Q: The target is a CAP domain-containing protein from Joostella, possibly one domain of it: MKSYLYFLSLMLFLSVVSCGNDNIEDEMQQEELTIAVNEGLEQQVIQEVNKFRVSKGLNALAYSEDAYQYAEAQTHYMIRTGSLNHDSFDERASSLSKSTNAIKVAENVAKGYTTAKDVVEGWILSEGHYINLVGSYSHTAVSVAQNSEGVLYYTQIFIKDQIK

The starting binder is a nanobody: QVQLQESGGGLVQPGGSLRLSCAASGSISGFLELGWYRQPPGKQREWVATIIRNGGTVYADSVKGRFAISRDNAKNTVYLQMNDLKPEDTAVYYCNAYKSSDQSWGQGTQVTVSS

The predicted pose of the binder on its target:
Amino acid sequence: MKSYLYFLSLMLFLSVVSCGNDNIEDEMQQEELTIAVNEGLEQQVIQEVNKFRVSKGLNALAYSEDAYQYAEAQTHYMIRTGSLNHDSFDERASSLSKSTNAIKVAENVAKGYTTAKDVVEGWILSEGHYINLVGSYSHTAVSVAQNSEGVLYYTQIFIKDQIK
Amino acid sequence: QVQLQESGGGLVQPGGSLRLSCAASGSISGFLELGWYRQPPGKQREWVATIIRNGGTVYADSVKGRFAISRDNAKNTVYLQMNDLKPEDTAVYYCNAYKSSDQSWGQGTQVTVSS
Repeated sequence: MKSYLYFLSLMLFLSVVSCGNDNIEDEMQQEELTIAVNEGLEQQVIQEVNKFRVSKGLNALAYSEDAYQYAEAQTHYMIRTGSLNHDSFDERASSLSKSTNAIKVAENVAKGYTTAKDVVEGWILSEGHYINLVGSYSHTAVSVAQNSEGVLYYTQIFIKDQIK
Repeated sequence: QVQLQESGGGLVQPGGSLRLSCAASGSISGFLELGWYRQPPGKQREWVATIIRNGGTVYADSVKGRFAISRDNAKNTVYLQMNDLKPEDTAVYYCNAYKSSDQSWGQGTQVTVSS
């Protein structure tokens, strides 16, 4: 982030003579494209997880807006700290249980993958992540965001509805 | 595409044991995971156990501590050792192999646990 901000700031100073509107429009377009790509990956990860689950005879997971808020917070936290972790998971799970009446909450994280297929295959190859992929859950959400170097971070939260 | 064939099912009394085998028509060492599933009478198919490529194993809560999945890459065979069998373990058991969004299923072998 700082290196790219330095380059952007230097470009803006060097382009004082040229049109600044083009730079502003380019930054807005890049941010919109980045947001759209991340949102596309969020949906694609859910689709790949559900493809895997349905192919195994398990239920598809429905989207949860409540879970998304916590997945997003965790993704941005991991970007700030520069590491994969489950810090404060018990607090997230408790808060989700209160707001959604979820009786079970789980979480998978990853970084560095560039496609939904690859991140889900990475989770398949890990015992701790695999159990969540095939677990008895009803809803899910995925948050994807990139750090200043373009490295993608992923958080998927799984919840089980009180009735099931 | 690999073809899978289960064997070792049968009739057993509660508390008994069975060992299921799943023979593959080709190499199993390249699959991401190999697993056992079961379909009880009148119910949906449910996951039982998985062995992932690095050898790690994962079990459904209902069978943990009683069942053990294993594999022999040289024989291209996956096993399910079932101990302390209960009437609720009665089902058709299916073998599954998964690789890069592709998968193969066996035809199933019947396990019946009855007094």

How does it sit?

A: Its CDR loops and framework cover a mostly helical site. With each chain numbered sequentially, binder Glu33 forms a salt bridge with target Lys56 and a hydrogen bond with Tyr130. Framework Trp47 lies against target Tyr130, Ile131 and Val134, CDR2 meets the stretch from Leu125 to Ile131, and CDR3 reaches Ser55 and Lys56. The structures and binding effects described here, however plausible, are computed and have not been measured.

Q: What does the binder mutation Val58 to Pro, in CDR2, do?

A: It ranks better and becomes the best design so far. Proline keeps valine's packing against target Glu127, Tyr130 and Ile131. Binder Tyr37 gains a hydrogen bond to Tyr130, while Thr57 loses its backbone bond to Glu127. The ring may stiffen the backbone in a suitable shape.

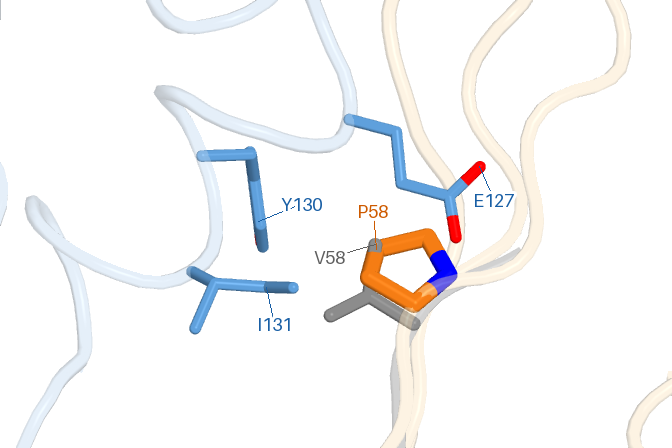
Val58 to Pro beside target Glu127, Tyr130 and Ile131, with the old side chain gray, the new one orange and target residues blue. Each close-up shows one of several predicted models, with close polar atoms joined by dashes; the text follows the consensus of the predictions, so the two can differ.

Q: What about Leu32 to Ala in CDR1 with Gln103 to Glu in CDR3?

A: Predicted binding is improved, and both mutations are carried forward. Ala32 gives up leucine's contact with target Leu125. Glu103 trades hydrogen bonds to target Ser55 for a salt bridge with Lys56. That charge pairing is a plausible benefit, but neither mutation is tried alone.

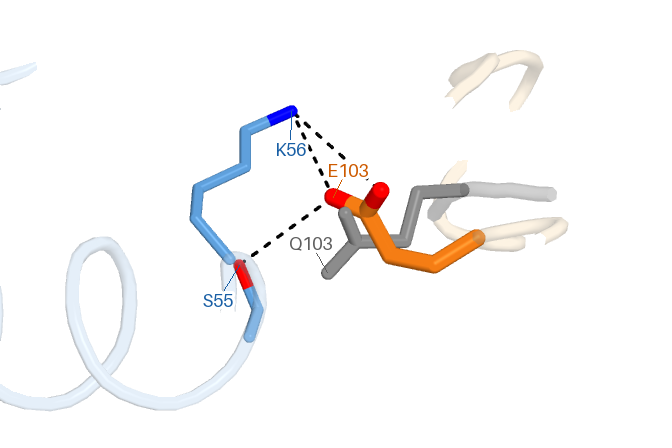
Gln103 to Glu, with target Ser55 and Lys56.

Q: And Thr57 to Trp, in CDR2?

A: This candidate ranks far worse. Either residue only grazes target Glu127, but binder Glu33 now loses its links to Lys56 and Tyr130. The bulky ring may shift the binder while offering little contact itself.

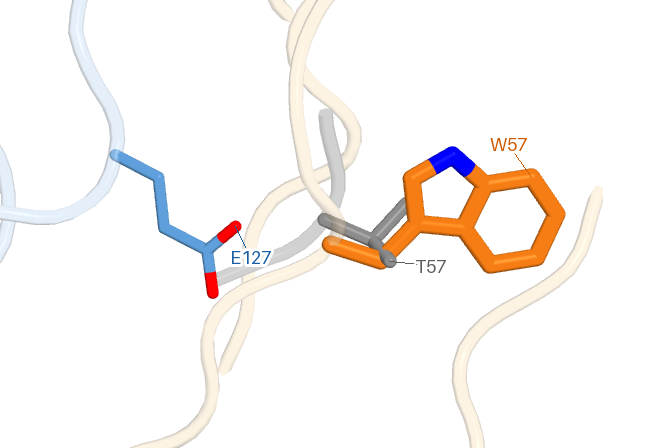
Thr57 to Trp, with target Glu127.

Q: How does Thr57 to Gly fare with Pro58 to Tyr?

A: Predicted binding is greatly reduced, and the binder cannot be placed reliably. Added flexibility, or a large ring where proline meets target Tyr130 and Ile131, could be responsible.

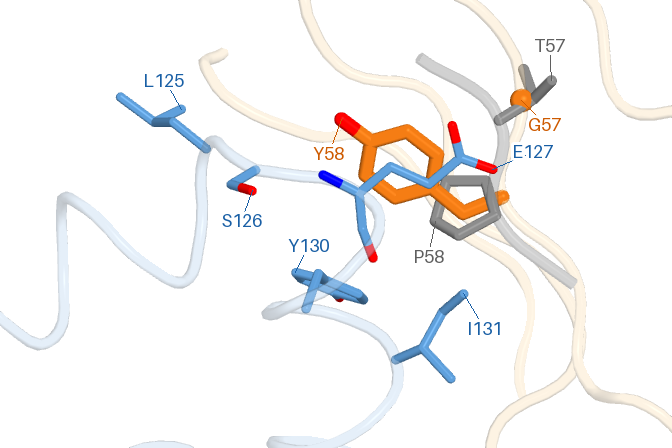
Thr57 to Gly and Pro58 to Tyr, with target Leu125, Ser126, Glu127, Tyr130 and Ile131.

Q: Suppose Glu33 in CDR1 and Asn96 in CDR3 both go to Phe?

A: The pair is predicted to be very harmful, leaving the binding position uncertain. Both original residues are polar partners of target Lys56, and phenylalanine can replace neither the salt bridge nor the hydrogen bond.

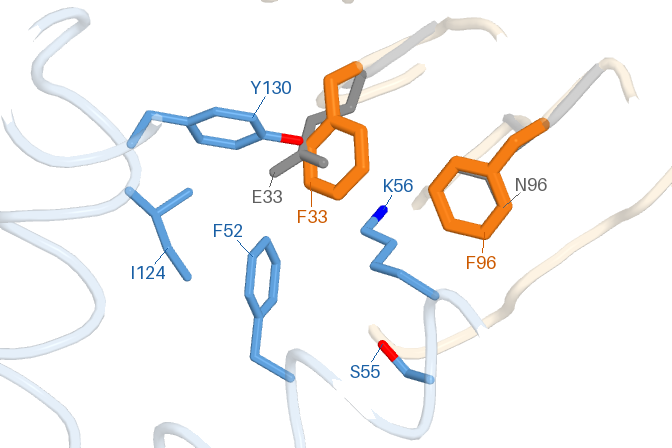
Glu33 to Phe and Asn96 to Phe, laid onto the earlier design's pose, with target Phe52, Ser55, Lys56, Ile124 and Tyr130.

Q: What happens with Ile52 to Leu, in CDR2?

A: It ranks worse. Leucine still rests against target Glu127 and Tyr130, but neighbouring binder Arg53 loses contact with Leu125. The different branching may nudge the loop.

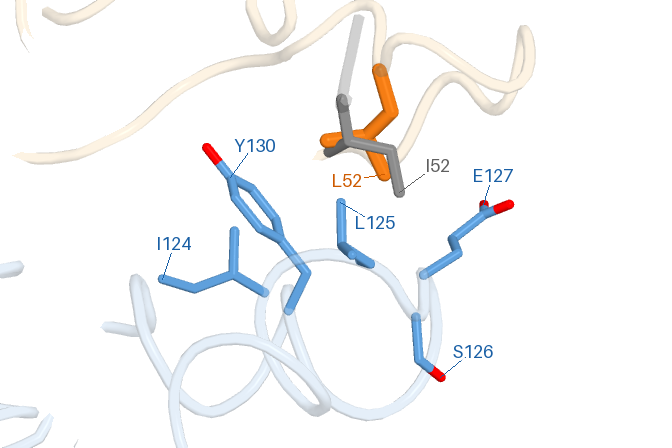
Ile52 to Leu, with target residues Ile124 through Glu127 and Tyr130.

Q: And Pro58 to Lys?

A: Predicted binding is sharply reduced, with no dependable model of the complex. Although target Glu127 offers an opposite charge, a long, flexible lysine probably suits the surface of Tyr130 and Ile131 less well than compact proline.

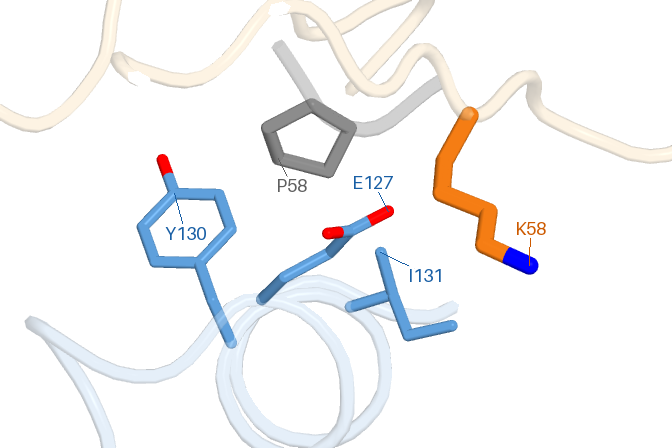
Pro58 to Lys, with target Glu127, Tyr130 and Ile131.

Q: What about Glu33 to Gln with Asn54 to Tyr in CDR2?

A: The candidate ranks far worse. Gln33 hydrogen-bonds to the backbone of target Ile124, but the salt bridge to Lys56 and the bond to Tyr130 are gone. Tyr54 loses asparagine's hydrogen bond to the Leu125 backbone. Either mutation could account for the drop.

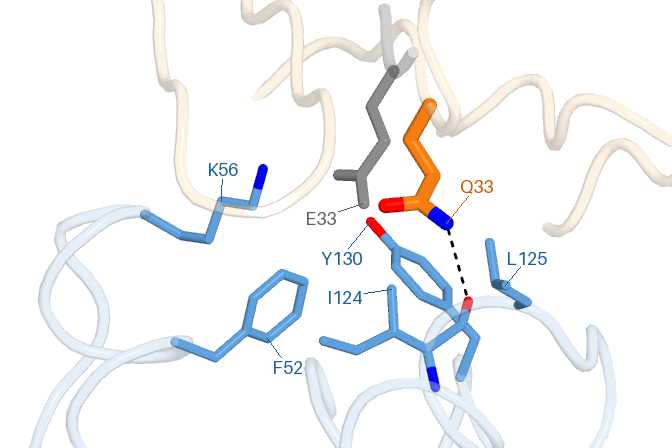
Glu33 to Gln, with target Phe52, Lys56, Ile124, Leu125 and Tyr130.

Q: How does Gly56 to Arg, in the binder's CDR2, do?

A: It is predicted to be harmful. Arginine lies against target Glu127, which glycine hardly reaches, but forms no salt bridge. The contacts do not explain the result; the loop may need glycine's backbone freedom.

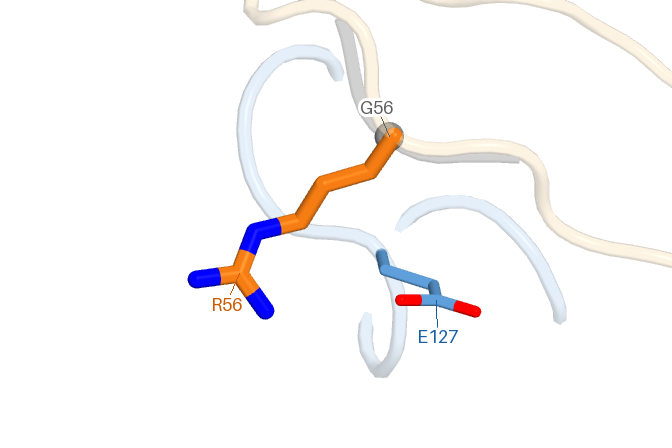
Gly56 to Arg, with target Glu127.

Q: And Ile52 to Ala with Pro58 to Asn?

A: Together they rank far worse, and no reliable pose emerges. Both original residues press against target Glu127 and Tyr130, so shrinking one and making the other polar probably erodes that shared packing.

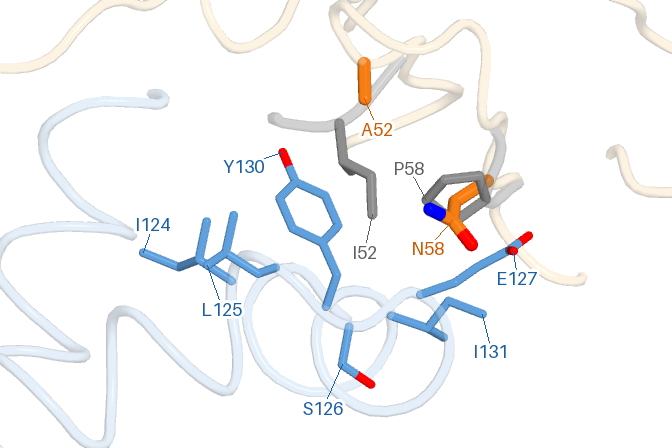
Ile52 to Ala and Pro58 to Asn, laid onto the earlier design's pose, with target residues Ile124 through Glu127, Tyr130 and Ile131.

Q: What does Glu33 to Phe do alone?

A: Predicted binding is greatly reduced, and the placement is again uncertain. This mutation is therefore damaging even with Asn96 intact, presumably because it removes the carboxylate linking target Lys56 and Tyr130.

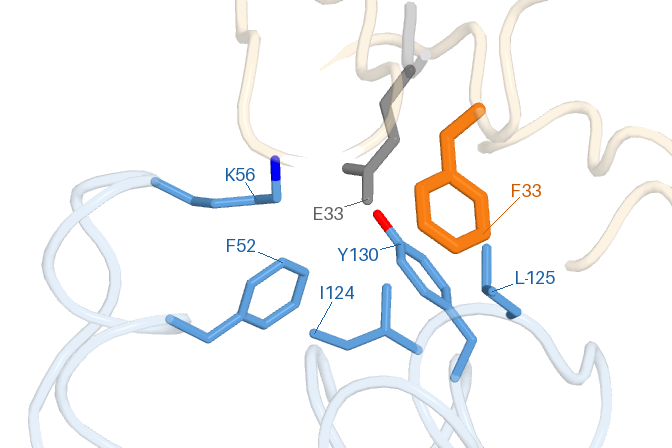
Glu33 to Phe, with target Phe52, Lys56, Ile124, Leu125 and Tyr130.

Q: What about Arg53 to Lys, in CDR2?

A: It ranks far worse. The charge is retained, but lysine only brushes target Leu125, where arginine packs. Arginine's broad, flat end may matter, though this small contact change hardly explains so large a fall.

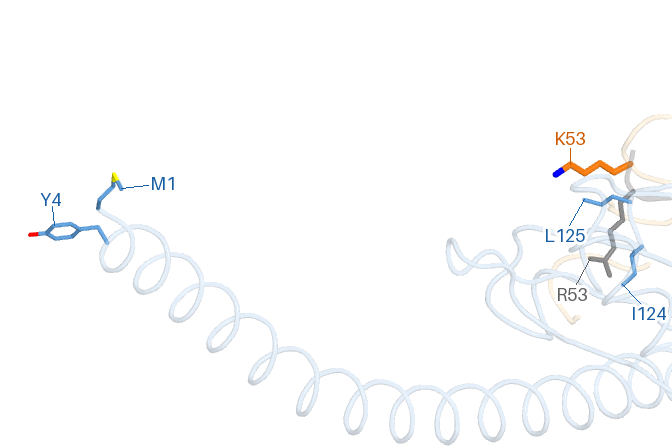
Arg53 to Lys, with target Met1, Tyr4, Ile124 and Leu125.

Q: And Asn96 to Ser?

A: Predicted binding is reduced. Serine, apparently too short, loses the hydrogen bond to target Lys56, and binder Glu103 stops packing against that lysine too.

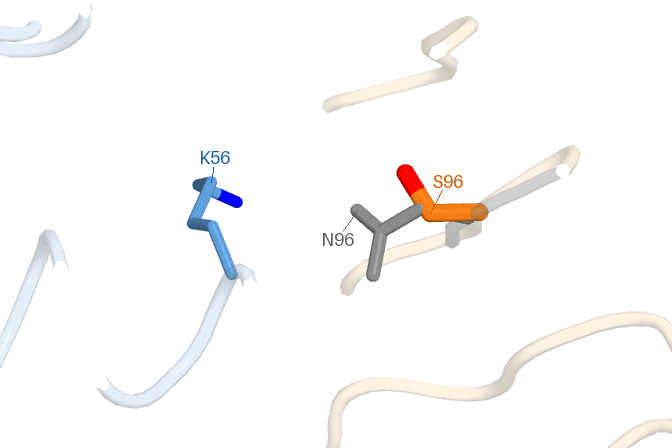
Asn96 to Ser, with target Lys56.

Q: How does Ile52 to Val fare with Arg53 to Tyr?

A: This pair is predicted to be very harmful. Val52 keeps its contacts with target Glu127 and Tyr130, but Tyr53 scarcely meets Leu125. Binder Asn54 loses its bond to the Leu125 backbone, and Glu33 its links to Lys56 and Tyr130, suggesting a disturbance that spreads beyond CDR2.

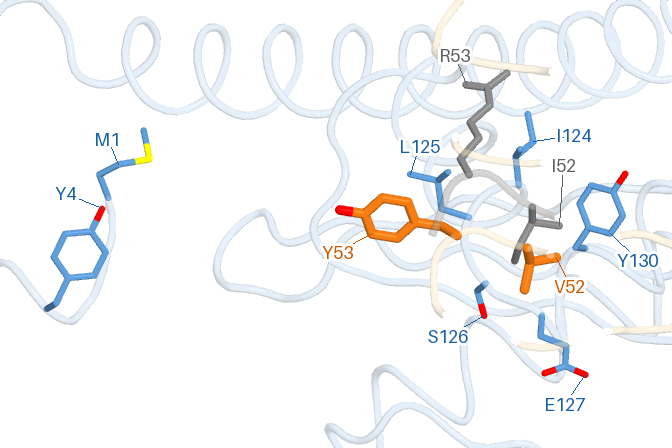
Ile52 to Val and Arg53 to Tyr, with target Met1, Tyr4, Ile124 through Glu127 and Tyr130.

Q: And Asn54 to Tyr with Asn96 to Trp?

A: The candidate ranks far worse, and its position on the target is unresolved. Large aromatics replace the amides that hydrogen-bond to the target's Leu125 backbone and to Lys56. Lost bonds or crowding at either site could be the cause.

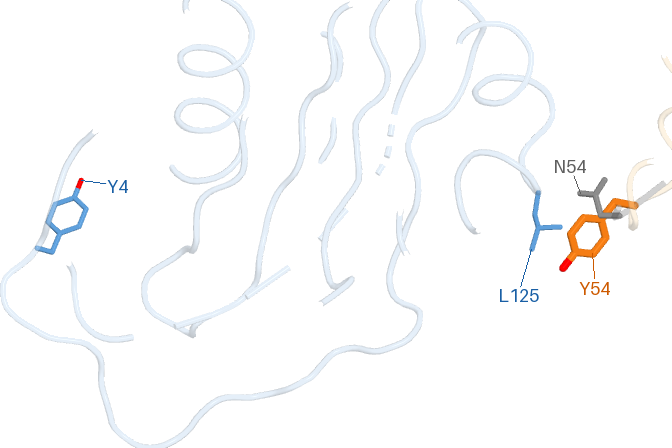
Asn54 to Tyr, with target Tyr4 and Leu125.

Q: What happens with Tyr98 to Arg, in CDR3?

A: Predicted binding is improved, making this the best design so far. Tyrosine only skims target Lys56, whereas arginine reaches Glu121 and forms a salt bridge. This seems to outweigh its closeness to the like-charged Lys56, which binder Glu33 and Glu103 may help offset. Binder Trp105 also gains a hydrogen bond to the Ser55 backbone.

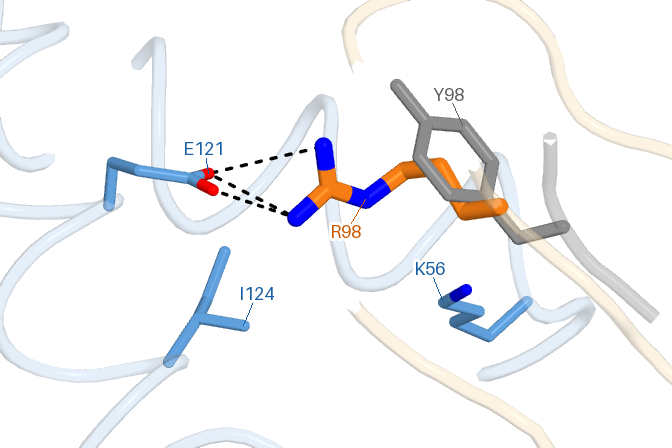
Tyr98 to Arg, with target Lys56, Glu121 and Ile124.

Q: And Pro58 to Asp?

A: It ranks far worse, with no trustworthy pose. Aspartate would put a negative charge near target Glu127. Since lysine also fares badly here, losing compact, nonpolar packing against Tyr130 and Ile131 is the likelier common cause.

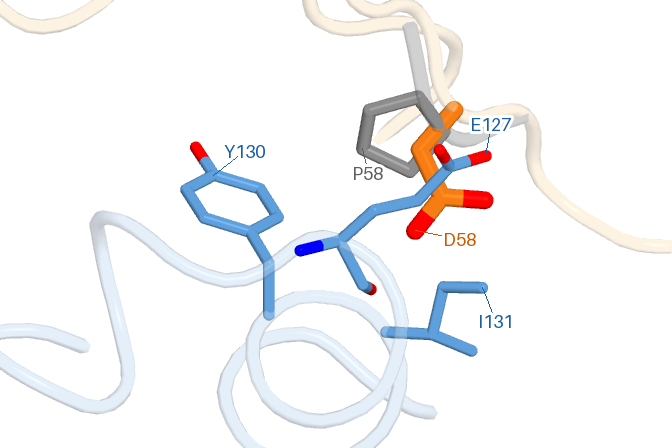
Pro58 to Asp, laid onto the earlier design's pose, with target Glu127, Tyr130 and Ile131.

Q: Which design is best overall?

A: The one combining Leu32 to Ala, Val58 to Pro, Tyr98 to Arg and Gln103 to Glu. It ranks far better than the start, and its interface is modelled with confidence.

Its sequence is: QVQLQESGGGLVQPGGSLRLSCAASGSISGFAELGWYRQPPGKQREWVATIIRNGGTPYADSVKGRFAISRDNAKNTVYLQMNDLKPEDTAVYYCNARKSSDESWGQGTQVTVSS

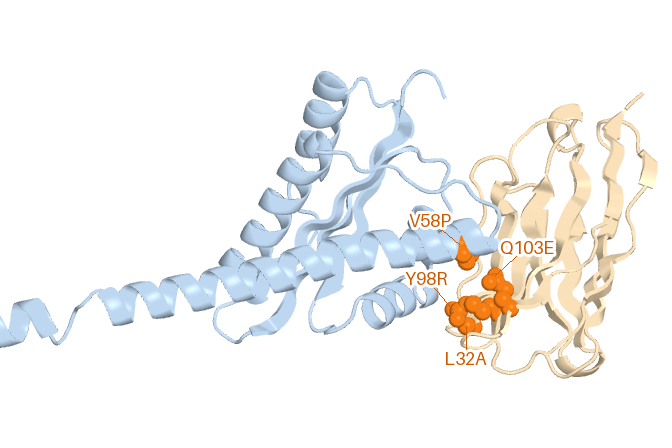
The final complex, with the target pale blue, the binder pale orange and side chains that differ from the start as orange spheres.

Q: What does this target want from a binder?

A: The predictions favor acidic and polar partners around target Lys56: binder Glu33, which also bonds to Tyr130, the amide of Asn96 and, less certainly, Glu103. Target Glu121 is suited by a long, positive side chain, Arg98.

Around target Tyr130 and Ile131, they favor close nonpolar packing from binder Pro58 and Ile52. Trp47 adds packing and Thr50 a hydrogen bond, though neither is varied. At target Leu125, they favor keeping Arg53 against the residue and probably Asn54 bonded to its backbone.

They argue against charged residues at binder position 58, a large side chain at 56 or 57, and replacing Glu33 or shortening Asn96. Even conservative mutations at 52 and 53 rank worse, so exact shape appears to matter in CDR2 as much as chemical class.